Engineer: The target is a DUF2059 domain-containing protein from Brevundimonas, possibly just one domain of it: MIRYLAGLVMALVLAGPAFAQGAPADDYAQREVLARQVVELIDPGEAIEAVLMSMPEVIAAESRGMSASERAMFKSVMMTSFNEAMPAFMGRVLEAMVPLYAETFTVAELEAMLVFYGTPEGRSIMKKSVTLGVDAQRISMELLPGFMEDMAVSVCRQLDCDPAEFLEDAL

The starting minibinder is: MRRRRRRRGGRGRRRRRRRRARRFLRTLARVAIRQIERAVEYFRENEVDPITAAVVLGALTAAFLAFYELAVKVFEKLLKE

Co-folded model of the target and the binder:
């Protein structure tokens, strides 16, 4: 009897991990912990505050067609409404990113993100990627005249127009 | 003459409110566009990662769009009265 009970207890102890392995496990709790760590590496609050700090100057520039009293009311409504509502909105966005990342990425992917972003090279590459994208857009804009020329030649061949006339007015 | 000013005052106030509403909304749209441009300038100057940039642009766009929609609804109610 004791041998059967000891064998049963030992089997239950050893089968404990096996029972967990035998059931499909949703690893959402692990993904959520990892996702929160990834989201904490991303700090949009500083960037948003810096952009919104320019808003009084932007309002001044864009509202010059208003009377002084209209401009003052527009500025007050804009500044007060954004200052009062934006902090809670951003807090909710950041909290919503956590379950979004947990639902989107696997444990292995989240771990890889933490490893990559945690390295000096990974952070440097990520930070340079936005600047590279902005500069690529600027280069594209600088190349637009040549694209417009090529497009005007193609369009005018099909529509029987003079591409030179079109290009002079388009610019 | 006072009776006539009273009626013209009513129509004049509604026309002024309508003009102010259109001016408010146009100015709001220009501010929104300019603030988005300022965000892009900030990303270049501060080497912001692409996920942060996406969140900032998304949040600013959503906030200005929501504010614009609210302003439209407020002005529509005020102009019906």
């Amino acid at each position: 009897m004791i041998r059967y009970l000891a064998g049963l207890v030992m089997a239950l102890v050893l089968a404990g991990p096996a029972f967990a392995q035998g059931a499909p496990a949703d690893d959402y709790a692990q993904r959520e912990v990892l996702a929160r760590q990834v989201v904490e590496l991303i700090d949009p609050g500083e960037a948003i505050e810096a952009v919104l700090m320019s808003m009084p100057e932007v309002i001044a520039a864009e509202s010059r067609g208003m009377s002084a009293s209209e401009r003052a009311m527009f500025k007050s409504v804009m500044m007060t409404s954004f200052n009062e509502a934006m902090p809670a909105f951003m807090g909710r966005v950041l909290e919503a990113m956590v379950p979004l990342y947990a639902e989107t990425f696997t444990v292995a992917e989240l771990e890889a993100m933490l490893v990559f972003y945690g390295t000096p090279e990974g952070r440097s590459i990520m930070k340079k990627s936005v600047t590279l994208g902005v500069d690529a857009q600027r280069i594209s804009m600088e190349l637009l005249p040549g694209f417009m020329e090529d497009m005007a030649v193609s369009v005018c061949r099909q529509l029987d127009c003079d591409p030179a006339e079109f290009l002079e007015d388009a610019l | 003459m006072r009776r006539r000013r009273r009626r013209r005052g009513g129509r004049g106030r509604r026309r002024r409110r309508r003009r102010r509403a259109r001016r408010f909304l146009r100015t709001l749209a220009r501010v929104a566009i300019r603030q988005i441009e300022r965000a892009v300038e900030y990303f270049r100057e501060n080497e912001v990662d692409p996920i942060t940039a996406a969140v900032v642009l998304g949040a600013l766009t959503a906030a200005f769009l929501a504010f614009y929609e609210l302003a439209v609804k407020v002005f529509e109610k005020l102009l019906k009265e």

Analyst: All structures and binding effects here are computed, not measured.

Engineer: What does F43->K/A63->M do to the binder?

Analyst: It is predicted to bind much more weakly. F43 in the binder's first helix rests on target V130, and A63 in its second grazes target F82, M86 and F89. The candidate has no reliable pose, so neither mutation can be singled out.

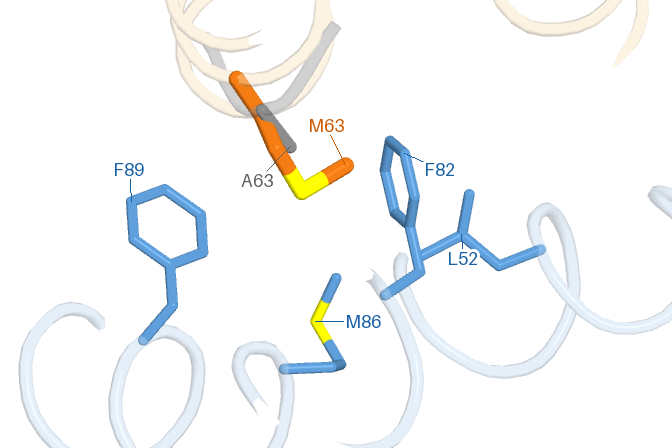
A63->M by target F82, M86 and F89, with the old side chain gray, the new one orange and target residues blue. Here and below, any dashes link polar atoms that lie close in one sampled model; the text follows the consensus of the predictions, so the two can differ.

Engineer: And F43->W/E47->A?

Analyst: Strongly deleterious, by prediction, again without a dependable pose. Tryptophan enlarges the ring that lay against target V130, while alanine removes the loop side chain that met target K127. Position 43 may be sensitive, but both replacements have companions.

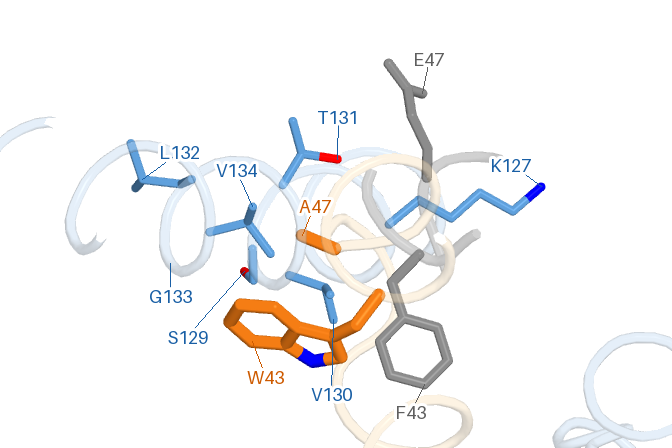
F43->W/E47->A laid onto the earlier pose, near target K127, V130 and V134.

Engineer: How about M1->F/I51->M?

Analyst: This is predicted to bind more tightly and becomes the working design. Position 1 has no lasting target contact either way. Early in the second helix, I51 touched only target I42, whereas M51 also reaches V38, Y101 and Y117. The longer, flexible side chain probably fills that hydrophobic patch better, though it is not tested alone.

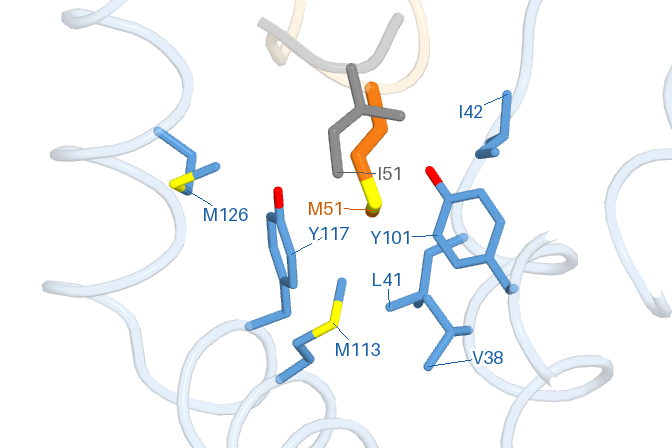
I51->M among target V38, I42, Y101 and Y117.

Engineer: What about R44->V?

Analyst: The mutation is predicted to be beneficial and joins the working design. Both side chains lie against target T131 and V134, but arginine puts a positive charge near target R138. Valine keeps the packing and presumably relieves that repulsion.

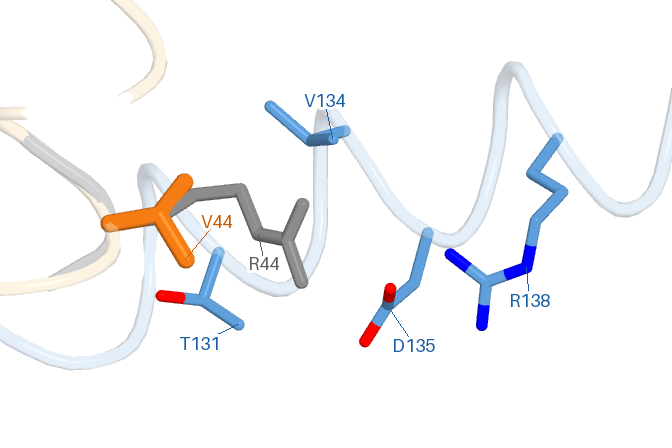
R44->V beside target T131, V134, D135 and R138.

Engineer: What happens with V56->K/L60->M?

Analyst: Predicted binding is far weaker, and no convincing pose emerges. Binder V56 sits against target P44, A47 and I48, and binder L60 against target V51. Burying lysine's charge there could be costly, although the methionine may contribute.

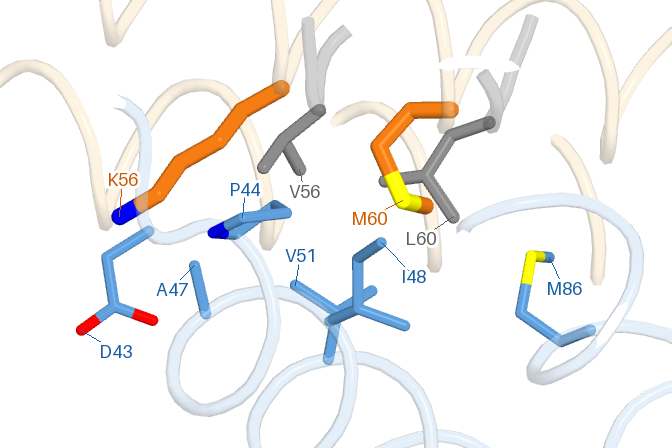
V56->K/L60->M laid onto the earlier pose, near target P44, A47, I48 and V51.

Engineer: And T27->V?

Analyst: It is predicted to be neutral, so T27 stays. Valine has nearly threonine's shape and meets the same target residues, S63, M66 and F74. The hydroxyl seems to matter little.

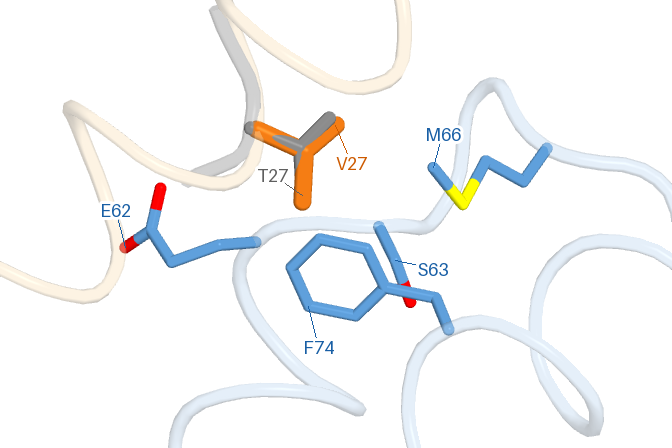
T27->V against target S63, M66 and F74.

Engineer: How does D49->Q/A62->I fare?

Analyst: It is predicted to bind much more weakly. In the loop, Q49 keeps aspartate's contact with target M126 and adds a hydrogen bond to the backbone of target L41. I62 presses on target F89, which alanine only brushed. Meanwhile, binder T52 switches its hydrogen bond from the backbone of target D43 to that of I42. That rearrangement might matter, but the contacts do not clearly explain the loss.

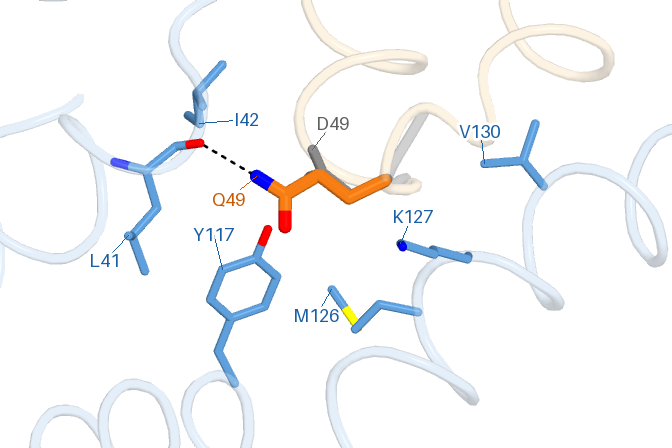
D49->Q near target L41, I42 and M126.

Engineer: What about F24->Y/L28->V?

Analyst: Little change is predicted, and neither is kept. Binder residue 24 moves from target F74 to M66 and E70, while the shorter V28 retains target F74 but loses M78. This end of the first helix appears to tolerate some repacking.

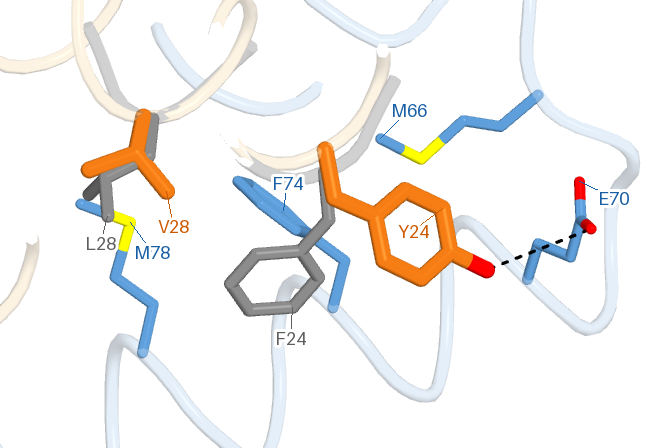
F24->Y/L28->V by target M66, E70, F74 and M78.

Engineer: And R23->E/V40->A?

Analyst: The pair is predicted to be deleterious. Binder R23 lies on target M66 and forms a salt bridge with E70. Glutamate gives up that bridge and only skims target G65 and M66, while A40 loses a marginal contact with target V134. The charge reversal is the likelier cause, even though binder R20 now pairs with E70.

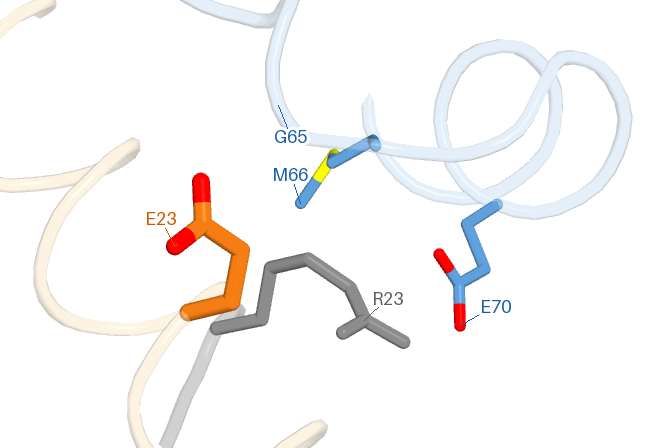
R23->E near target G65, M66 and E70.

Engineer: What does A59->P/A63->G do?

Analyst: The candidate is predicted to bind far more weakly. P59 makes fuller contact than alanine, against target F89, M90 and V93, while G63 hardly reaches target F82 and F89. Proline and glycine both tend to destabilize helices, so damage to the second helix may outweigh the added packing.

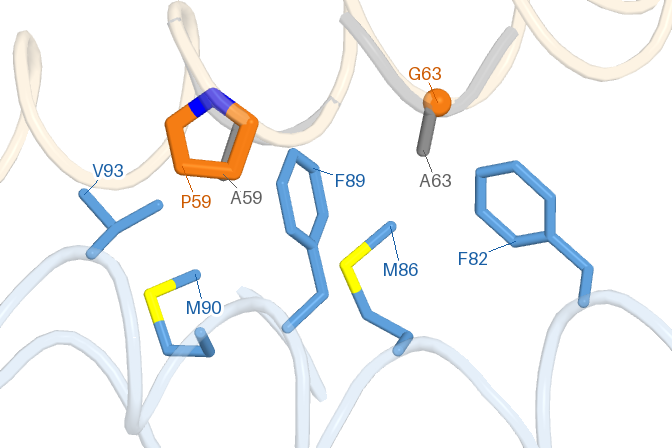
A59->P/A63->G facing target F82, M86, F89, M90 and V93.

Engineer: How about F24->M/L60->V?

Analyst: Weaker binding is predicted. M24 trades target F74 for M66 and E70, and V60 still touches target V51. Tyrosine made the same trade in a neutral candidate, which points tentatively to valine, a shorter residue and poorer helix former than leucine.

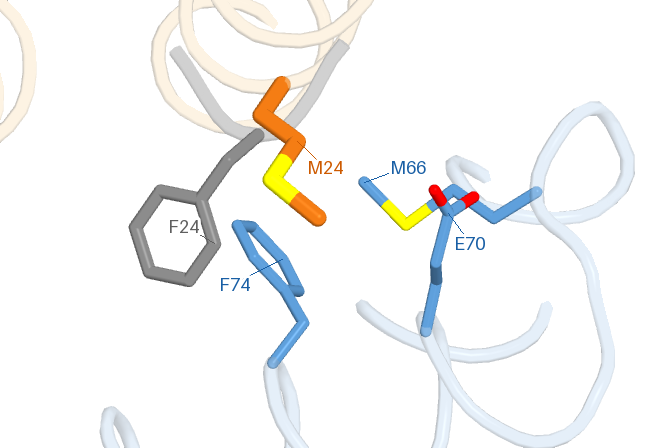
F24->M by target M66, E70 and F74.

Engineer: And Q35->M/V44->K?

Analyst: The predicted effect is neutral, so the working design stands. Binder Q35 hydrogen-bonds to target S54 and the backbone of V51. Methionine forfeits both bonds but adds target L52 to its packing against V51, M55 and V58. K44 keeps target T131 and V134 and gains a salt bridge with D135, while returning positive charge to a site near R138. Opposing effects could be cancelling.

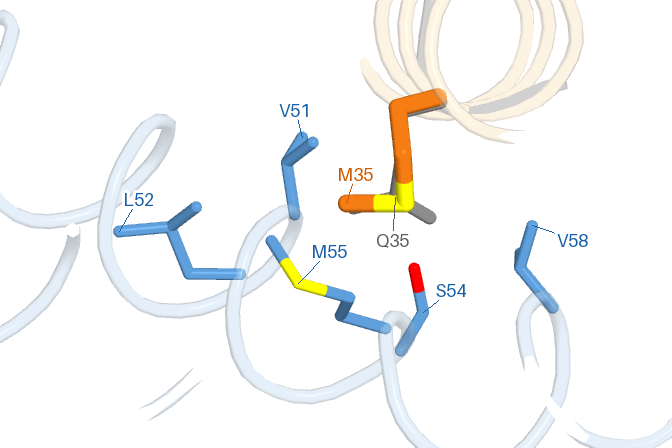
Q35->M against target V51, L52, S54, M55 and V58.

Engineer: What about E47->Y?

Analyst: On its own, it is predicted to be deleterious. Either loop residue rests against target K127, so the contacts barely distinguish them. Glutamate's negative charge may simply suit the lysine better.

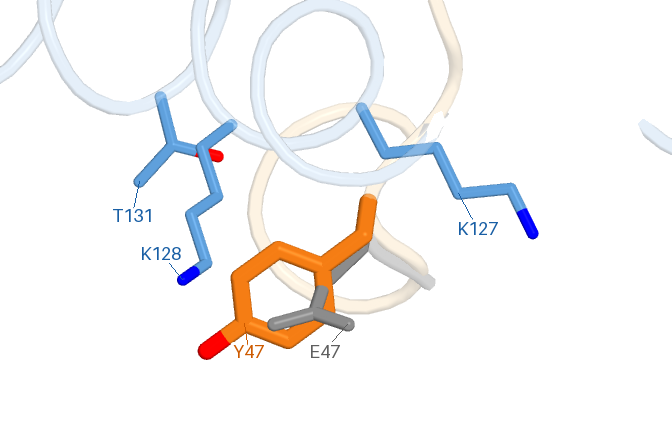
E47->Y near target K127, K128 and T131.

Engineer: And T52->V?

Analyst: This is predicted to bind much more weakly. Binder T52 packs against target D43 and P44 and hydrogen-bonds to the D43 backbone. Valine touches target I42 and P44 but cannot make that bond, and the whole pose shifts. Unlike the hydroxyl at binder position 27, this one appears to anchor the binder.

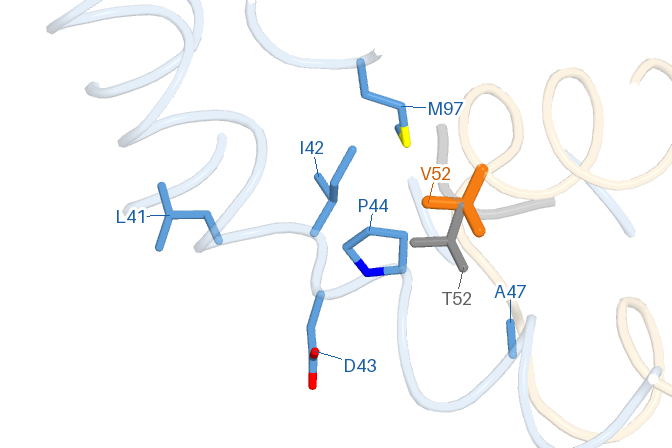
T52->V beside target I42, D43 and P44.

Engineer: How does R23->I/F64->L turn out?

Analyst: It is predicted to bind more weakly. I23 keeps target M66 but loses the salt bridge to E70, and the smaller L64 keeps target F82 but loses M78. Either could account for it. As with E23, binder R20 takes over the bridge without rescuing the candidate.

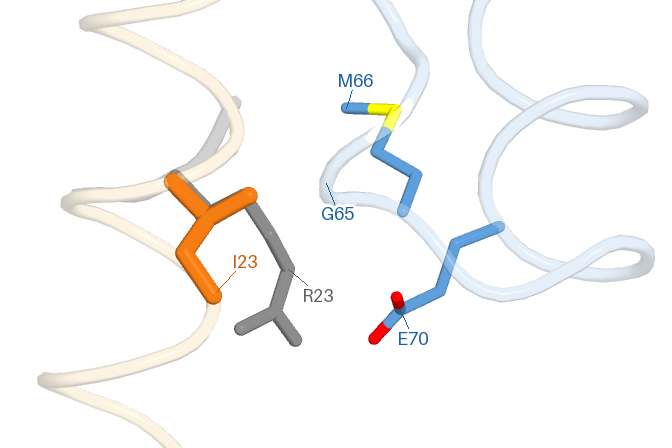
R23->I near target G65, M66 and E70.

Engineer: What about Q35->M/A54->Q?

Analyst: Tighter binding is predicted, and both mutations enter the working design. M35 again exchanges hydrogen bonds for nonpolar packing across target V51, L52, M55 and V58. Binder position 54 makes no consistent target contact before or after. Methionine is the likelier source of the gain, which would imply that K44 offset it earlier, but Q54 could help indirectly.

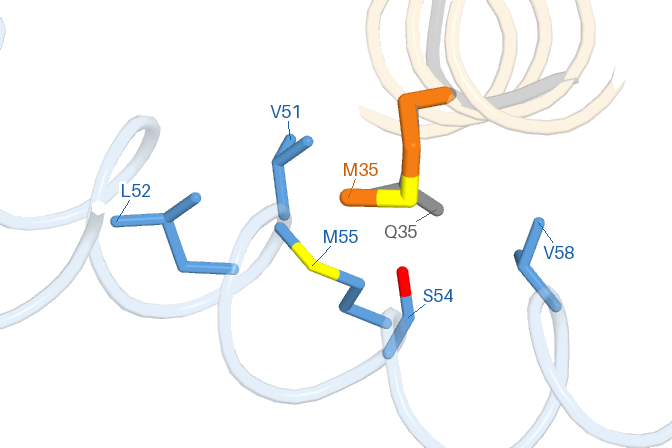
Q35->M beside target V51, L52, S54, M55 and V58.

Engineer: And F24->A/I33->P?

Analyst: They are predicted to be neutral and are not carried forward. A24 still touches target F74, so the ring seems dispensable. Binder position 33 has no regular target contact with either residue, and the contacts do not explain why a mid-helix proline is tolerated.

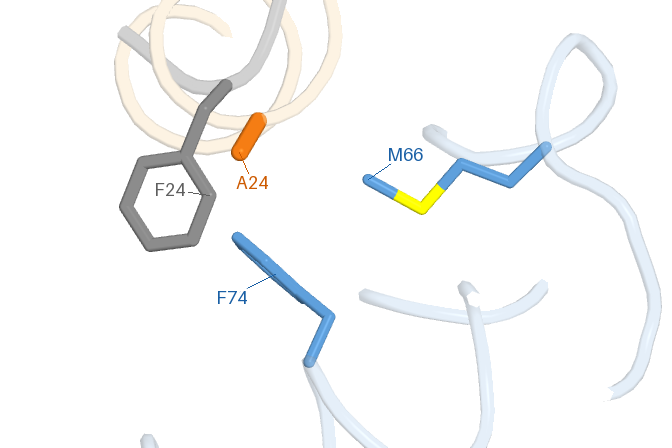
F24->A by target M66 and F74.

Engineer: What does L60->E/F67->Y do?

Analyst: The pair is predicted to be strongly deleterious. Binder L60 now only grazes target V51 and M86, and glutamate brings a charge into those nonpolar surroundings. Y67 keeps target M78 and F82 and hydrogen-bonds to S81, but loses V77. The charge is a plausible culprit, though the mutations are not separated.

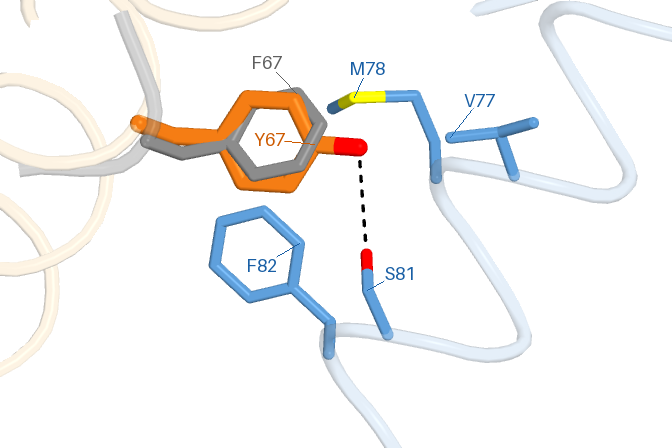
F67->Y among target V77, M78, S81 and F82.

Engineer: Which design is best overall?

Analyst: The one carrying M1->F/Q35->M/R44->V/I51->M/A54->Q. It has a confidently modelled interface and is predicted to bind much more tightly than the start.

Its sequence is: FRRRRRRRGGRGRRRRRRRRARRFLRTLARVAIRMIERAVEYFVENEVDPMTAQVVLGALTAAFLAFYELAVKVFEKLLKE

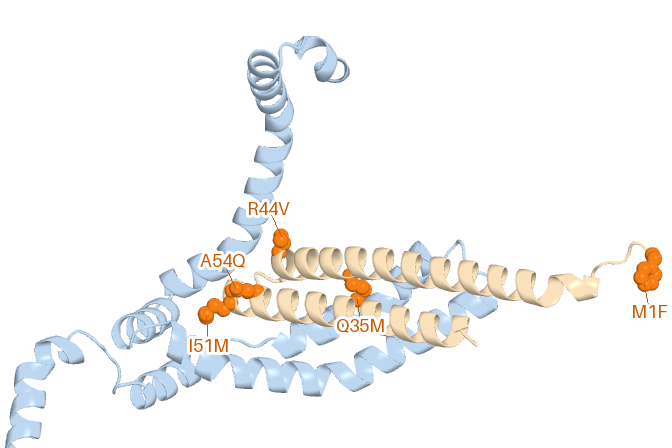
The final complex, with the target pale blue, the binder pale orange and side chains that differ from the start as orange spheres.

Engineer: What does this target want from a binder?

Analyst: The predictions favor two helices presenting mostly hydrophobic side chains. On the binder, that means methionine at 35 against target V51, L52, M55 and V58, methionine at 51 by target I42 and Y117, and an uncharged valine at 44 against target T131 and V134. Binder V31, V55, V56, F64 and F67 supply further nonpolar packing.

They also favor a few polar residues on the binder: T52 bonded to the target D43 backbone, E47 beside target K127, and probably R23 paired with target E70. Binder positions 24, 27 and 28 look more forgiving.

The clearest things to avoid are losing the hydroxyl at 52, tyrosine at 47 and arginine at 44. Paired mutations also argue, less directly, against charges at 56 or 60, helix breakers at 59 and 63, and replacing F43 or L60. An extra hydrogen bond or salt bridge does not by itself ensure tighter predicted binding.